Side-chain edits in a minibinder for phosphopantetheine adenylyltransferase

The target is phosphopantetheine adenylyltransferase from Acidovorax ebreus: MAHVLAVYPGTFDPITLGHEDLVRRAARLFDRVIVAVAIAHHKKTLFSLDERMEMARQALADCPQVQVESFEGLVTEFTAARGGTAMVRGLRSGTDFDYEFQLAGMNRALVPGVETVFLTPASQYQFISSTLVREIGTLGGDVAQFVSPGVHERLLHKLGRTAAA

The starting binder is: SKLYGMNKKQFKDWLEKNYPEIEKFAEEMGEGFLDQVLEVMYRFLLKIKREAKGMEEFDREMEIVLGQLRNFLALLQ

Co-folded model of the target and the binder:
């Protein structure tokens, strides 16, 4: 019986409840899930790589099937190098699908042994993103409902804010 | 032909300069999507560089891949 390793890549700046939901859904479908945290990307991050990795590990500590690793370069090559055959992406909208569909085809042409698997978030998490969390938090808004408590504390500290009550 | 000699940074910079829509697209997608698009394009450059039998074939095959990129970006609206 084959054991399937899936990779769930992202920047996770920070990891949100939407990300956690998708990882937990992937863990029901695959034997192992690597949450692959991007080392480098074209924009500056709010949190360092170490901070993003630690937040992800803490947020998913209750999931024995989940590992957190860093990566750089082409994510499907990272997946293949670990013996993985699935790369998990979340879909928020039909527009996301069109773009993700095209990228999946290009990746298959380059790394045929890795398939892209799309999962949709639970409806209560559909509109949560790290970008939204960072933007609302920077403007002084309340983001406690979008992230785990540990992530929330780190976010307030990073932004120079105290818990409102 | 100019692409043939580019390293990864040079090629990514060239793509962003010649296809400025990539940055708007990346802002909409988030989650490092632009970085993966650029990595994919560079891997195609390396593959074509390795496999092409001369500069004419290299240029032709690169134009096919760049055409796919243009079609991809046309979805932005």
């Amino acid at each position: 019986m084959a054991h399937v390793l899936a990779v769930y890549p992202g920047t996770f700046d920070p990891i949100t409840l939407g990300h956690e939901d998708l990882v937990r859904r992937a863990a029901r479908l695959f034997d192992r899930v690597i949450v692959a945290v991007a080392i480098a990307h074209h924009k500056k991050t709010l949190f360092s790589l170490d901070e993003r990795m630690e937040m992800a590990r803490q947020a998913l500590a209750d999931c024995p099937q989940v590992q957190v690793e860093s990566f750089e370069g082409l994510v499907t090559e990272f997946t293949a190098a670990r013996g993985g055959t699935a790369m998990v992406r979340g879909l928020r909208s039909g527009t996301d699908f069109d773009y993700e569909f095209q990228l999946a085809g290009m990746n298959r042409a380059l790394v045929p042994g890795v398939e892209t698997v799309f999962l949709t978030p639970a409806s209560q998490y559909q509109f949560i993103s790290s970008t939204l969390v960072r933007e609302i938090g920077t403007l002084g808004g309340d983001v406690a409902q979008f992230v785990s408590p540990g992530v929330h504390e780190r976010l307030l500290h990073k932004l120079g804010r105290t818990a409102a009550a | 032909s100019k692409l043939y000699g580019m390293n990864k940074k040079q090629f990514k910079d060239w793509l962003e300069k010649n296809y400025p829509e990539i940055e708007k697209f990346a802002e909409e997608m988030g989650e490092g999507f632009l970085d993966q698009v650029l990595e994919v394009m560079y891997r195609f450059l390396l593959k074509i560089k390795r496999e092409a039998k001369g500069m004419e074939e290299f240029d032709r095959e690169m134009e096919i891949v760049l055409g796919q990129l243009r079609n991809f970006l046309a979805l932005l609206q």

Every structure here, and every gain, loss or tie in binding, is computed rather than measured.

1. The first edit is R to H at position 43, in helix 3 of the starting binder, our initial working design. R43 lies against target L74, E77 and L110 and forms a salt bridge with E77. The H43 variant probably binds much less strongly. It has no reliable pose, but histidine is presumably too short and too weakly charged to keep that bridge.

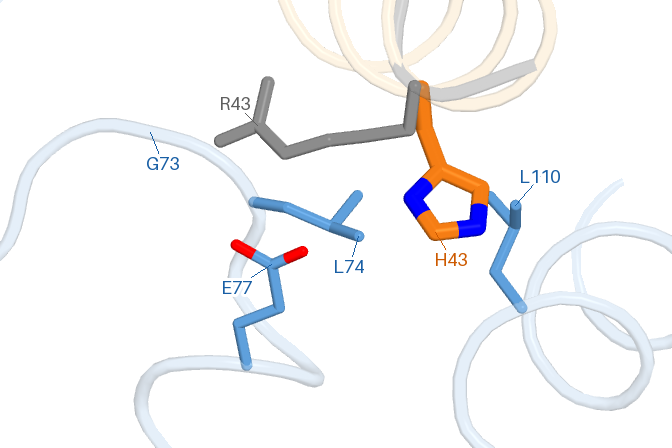
R to H at position 43, overlaid on the earlier pose, with the old side chain gray, the new one orange, and target G73, L74, E77 and L110 blue. The close-ups each come from a single predicted structure, whose polar contacts are dashed; the text follows the consensus of the predictions, so the two can differ.

2. R to V at position 43 replaces the same partner of target E77. This likely makes the binder looser than the working design. Valine's contacts are uncertain, though a small, neutral side chain cannot form a salt bridge, which may explain the loss.

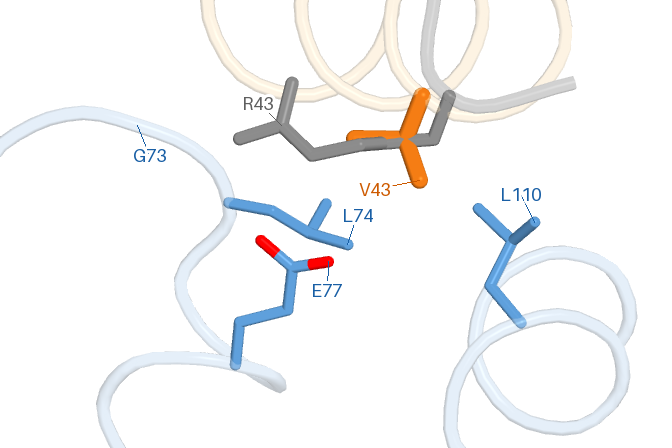
R to V at position 43, with target G73, L74, E77 and L110.

3. E to T at position 39 changes a helix 3 residue that rests on target loop residues G73 and L74. From what the model says, the edit likely diminishes binding greatly. No dependable placement emerges. Threonine may fall short of the loop, and its branching near the backbone suits helices less well.

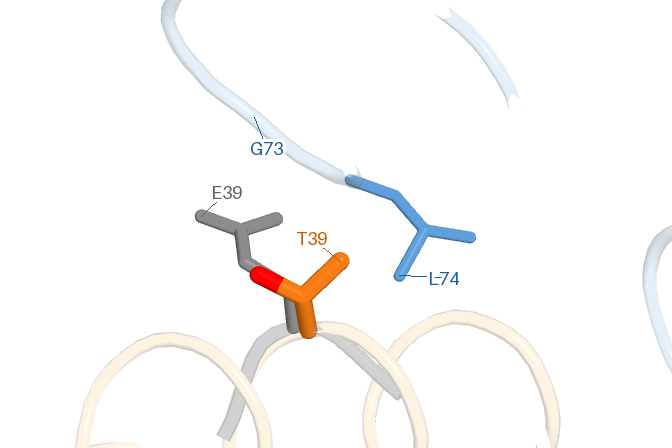
E to T at position 39, overlaid on the earlier pose, with target G73 and L74.

4. R to L at position 43 puts a nonpolar side chain where arginine meets target L74, E77 and L110. Basically, the edit pushes predicted binding far downward. The pose is unresolved. Leucine could in principle suit the two target leucines, so the loss suggests that arginine's charge or reach matters too.

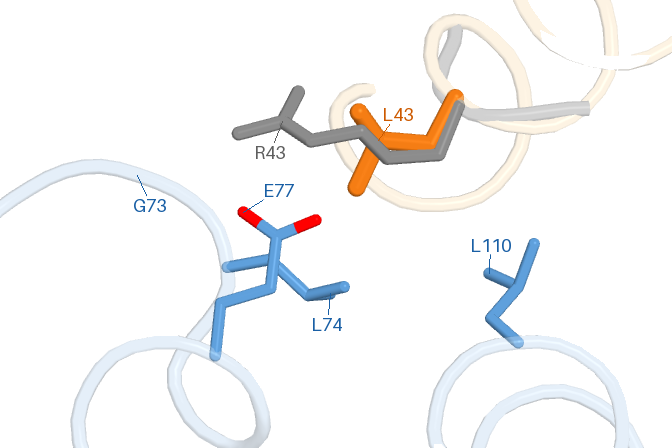
R to L at position 43, overlaid on the earlier pose, with target G73, L74, E77 and L110.

5. E to N at position 31 alters a helix 3 residue that hydrogen-bonds to target H19. Carrying N31, the design is probably a much weaker binder than the working design. Its contacts cannot be assigned, but the shorter, neutral amide may be a poorer partner for nearby polar groups on the target.

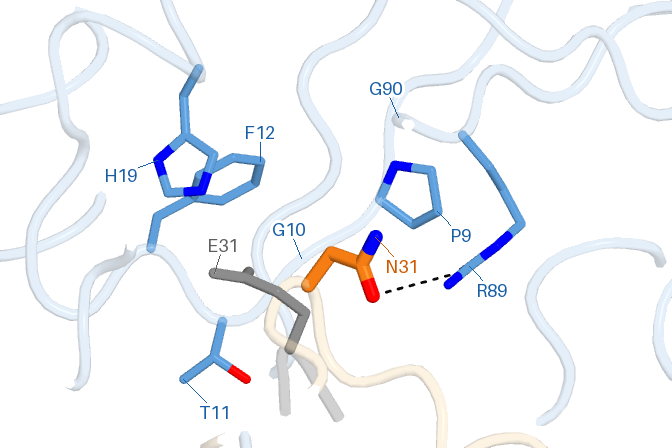
E to N at position 31, with target P9, G10, T11, F12, H19, R89 and G90.

6. The next edit is Q to I at position 36, in helix 3. Q36 hydrogen-bonds to the target backbone at G73 and V75 and touches L74 and V75. Assessed against the target, the variant is predicted to bind far less strongly than the working design. The model cannot place it reliably. Isoleucine's side chain makes no hydrogen bonds, so an anchor to the backbone is probably lost.

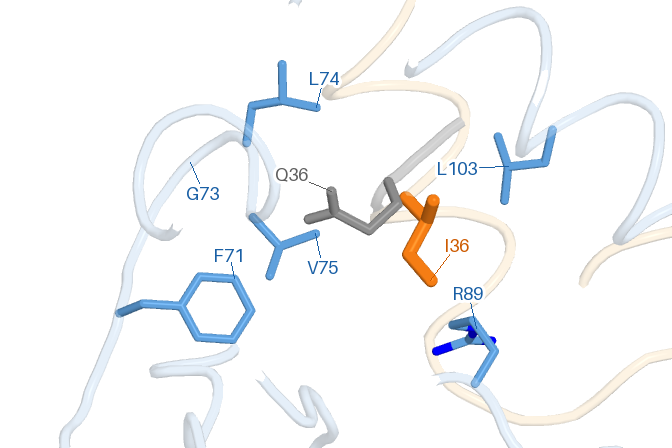
Q to I at position 36, with target F71, G73, L74, V75, R89 and L103.

7. E to N at position 39 revisits the glutamate beside target G73 and L74. The N39 variant probably binds much less strongly, and its pose is uncertain. Like threonine, asparagine is shorter, uncharged and less favorable in a helix, and any of these differences could be responsible.

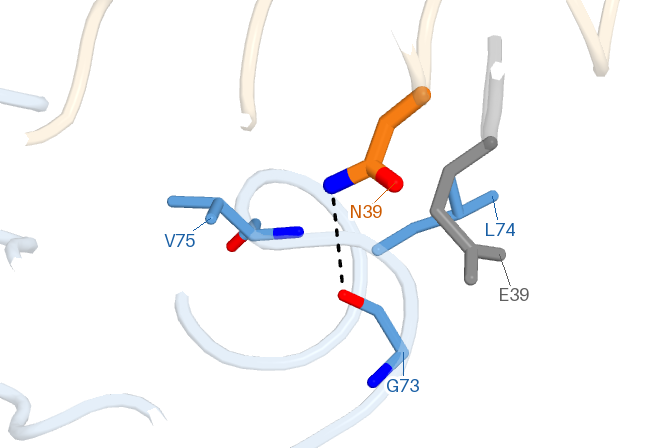
E to N at position 39, with target G73, L74 and V75.

8. F to L at position 25 changes a helix 2 residue that leans on target Y99. The edit likely makes the binder far tighter than the working design, and it is carried forward. L25 still meets Y99. Elsewhere, binder E31 gains contact with target K43, while binder E27 loses its salt bridge to that lysine. The smaller side chain may let the binder settle more comfortably around Y99.

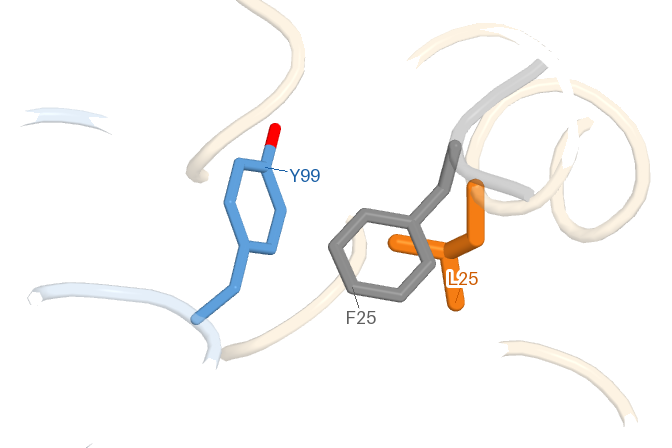
F to L at position 25, with target Y99.

9. F to G at position 33, made on the working design with L25, removes a helix 3 ring that touches target Y99, E100 and L103. According to the model, this likely diminishes binding. G33 has no lasting contact with the target. Binder M29 also loses target D96 and E100, and binder V40 loses target L103, suggesting that the ring supports the packing around it.

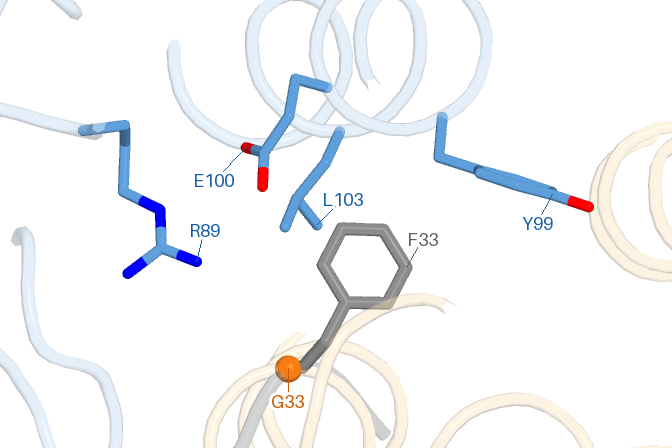
F to G at position 33, with target R89, Y99, E100 and L103.

10. R to V at position 43 is now made alongside L25, where the arginine still touches target L74 and L110 and pairs with E77. The edit pushes predicted binding sharply downward. Again there is no trustworthy pose, and the missing salt bridge remains a plausible cause.

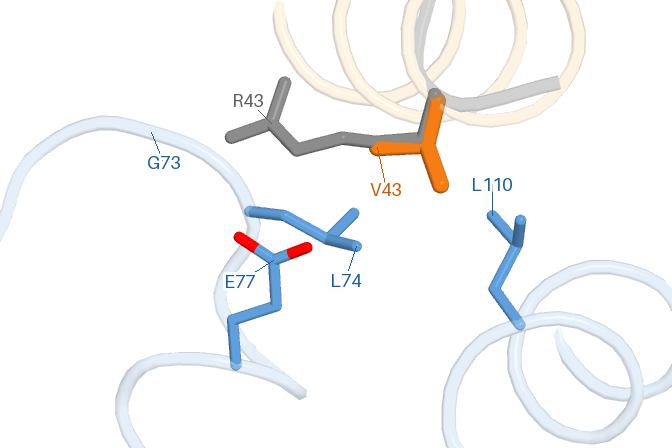
R to V at position 43, overlaid on the earlier pose, with target G73, L74, E77 and L110.

11. K to M at position 47 changes a helix 3 lysine that only grazes target L110. Carrying M47, the design is probably a far weaker binder than the working design. The model settles on no clear arrangement, and so light an original contact does not explain so large a loss.

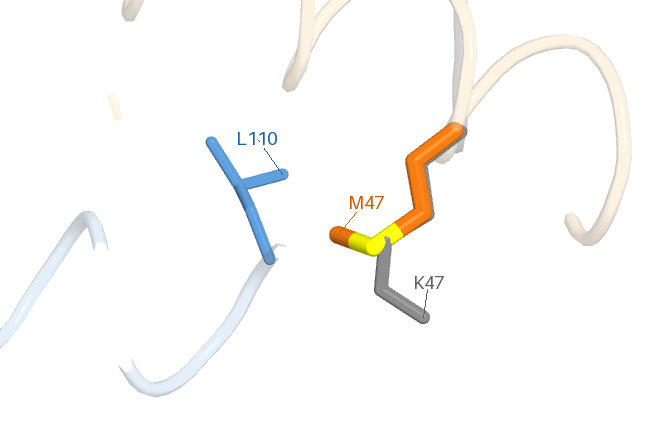
K to M at position 47, overlaid on the earlier pose, with target L110.

12. L to F at position 76 enlarges a helix 4 residue that sits against target Y99 and hydrogen-bonds to it through the binder's backbone. The variant is expected to bind the target much less strongly than the working design. The new contacts are unknown, but a rigid ring may crowd the tyrosine.

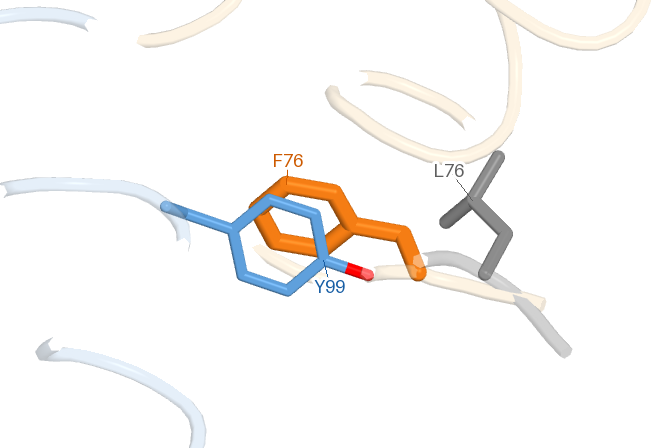
L to F at position 76, overlaid on the earlier pose, with target Y99.

13. E to Y at position 39 puts an aromatic ring where glutamate touches target G73 and L74. The Y39 variant probably binds far less strongly. It too lacks a dependable pose. Since both smaller and larger replacements lose, glutamate's charge or its slender, flexible shape may be what counts, although no salt bridge is seen for it.

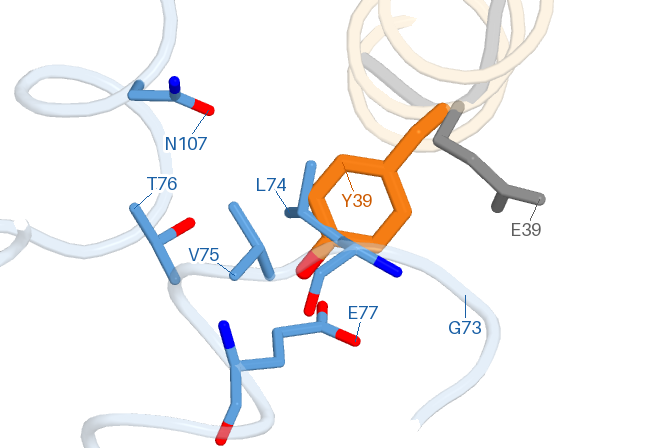
E to Y at position 39, overlaid on the earlier pose, with target G73, L74, V75, T76, E77 and N107.

14. Q to G at position 36 deletes the side chain that touches target V75 and hydrogen-bonds to the backbone of G73 and V75. This likely makes the binder far looser than the working design. Its placement is unclear. As with isoleucine, the lost hydrogen bonds are a likely cause, and glycine may also destabilize the helix.

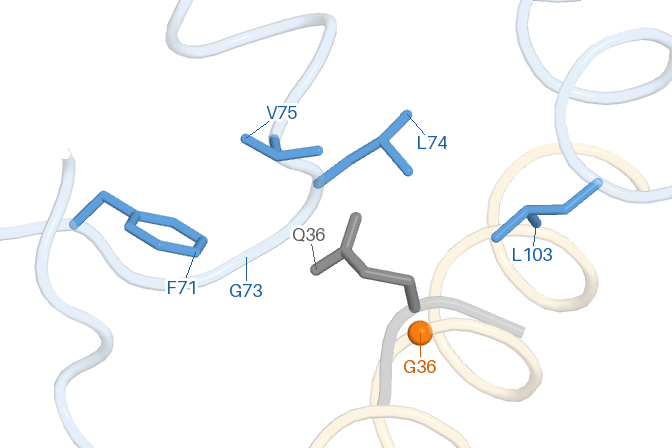
Q to G at position 36, overlaid on the earlier pose, with target F71, G73, L74, V75 and L103.

15. K to F at position 12 changes a helix 1 residue with no persistent target contact. From what the model says, the edit likely enhances binding greatly, and F12 joins L25 in the working design. The phenylalanine makes no persistent contact either, so contacts do not explain the gain. An effect on the binder's own fold is one possibility.

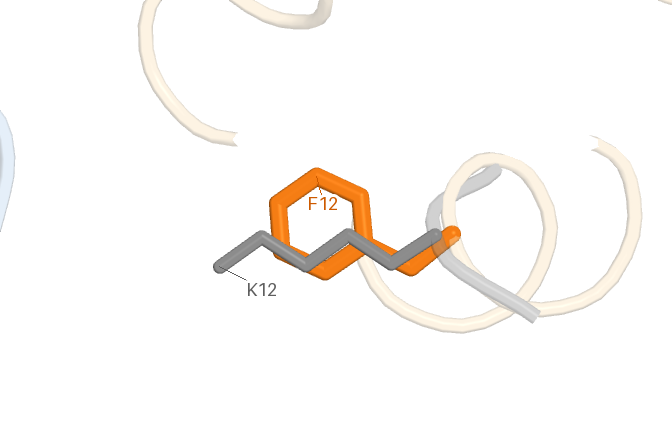
K to F at position 12, with no target residue near enough to be drawn.

16. E to Y at position 28 replaces a helix 2 residue that just brushes target Y99. Basically, predicted binding stays about where it was, and the working design keeps E28. Y28 does make fuller contact with Y99, so added contact apparently need not bring a net benefit.

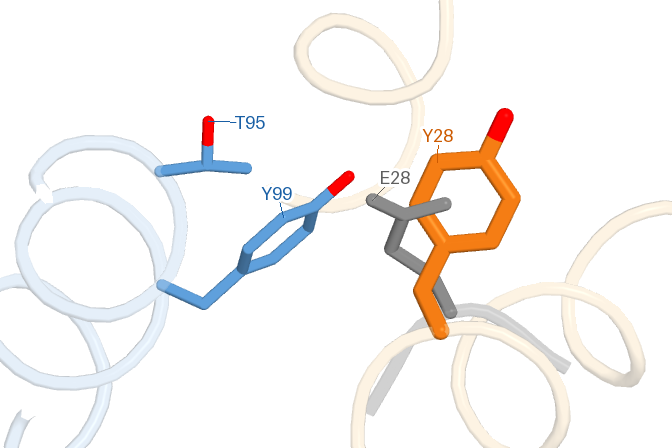
E to Y at position 28, with target T95 and Y99.

17. F to I at position 72 trims a helix 4 residue that touches target Y99, Q102, L103 and M106. Carrying I72, the design is probably a stronger binder than the working design, and the edit is kept. I72 retains only Q102. However, binder E31 gains contact with target H41, binder L34 meets target H42, and the backbone of binder L76 regains its hydrogen bond to target Y99. Less bulk here may allow closer seating elsewhere.

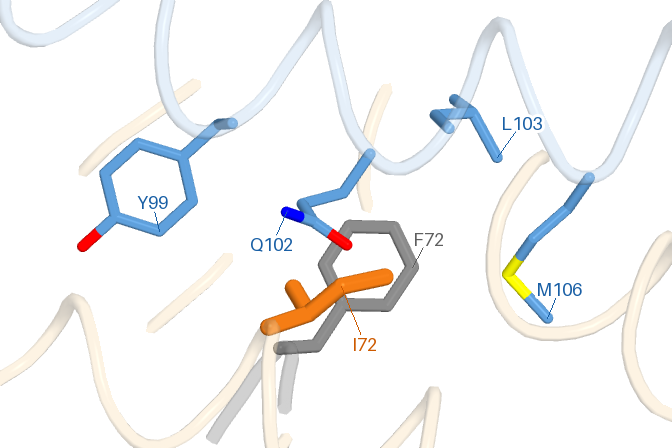
F to I at position 72, with target Y99, Q102, L103 and M106.

The best design overall carries F12, L25 and I72, and is predicted to bind far more strongly than the start: SKLYGMNKKQFFDWLEKNYPEIEKLAEEMGEGFLDQVLEVMYRFLLKIKREAKGMEEFDREMEIVLGQLRNILALLQ

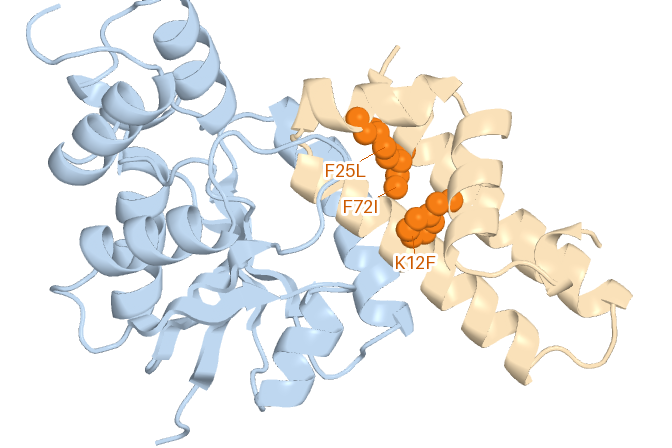
The whole final complex, with the target pale blue, the binder pale orange, and side chains that differ from the start as orange spheres.

For this target, the predictions favor a binder whose helix 3 combines polar anchors with nonpolar packing. They favor glutamine at 36 to hydrogen-bond to the target backbone at G73 and V75, glutamate at 39 against target G73 and L74, and arginine at 43 to pair with target E77. Position 33 does better with phenylalanine covering target Y99, E100 and L103 than with no side chain. Binder V40 and F44 cover the nonpolar patch around target M106 and L110, though neither is varied here.

Around target Y99 and Q102, the predictions favor medium-sized aliphatic side chains over phenylalanine: leucine at binder positions 25 and 76, and isoleucine at 72. They also favor keeping binder E31, which pairs with target K43 in the final complex, along with binder F12 and K47, whose value the contacts leave unexplained. The edits they most consistently disfavor are those that strip the amide from position 36 or the charge from positions 39 and 43.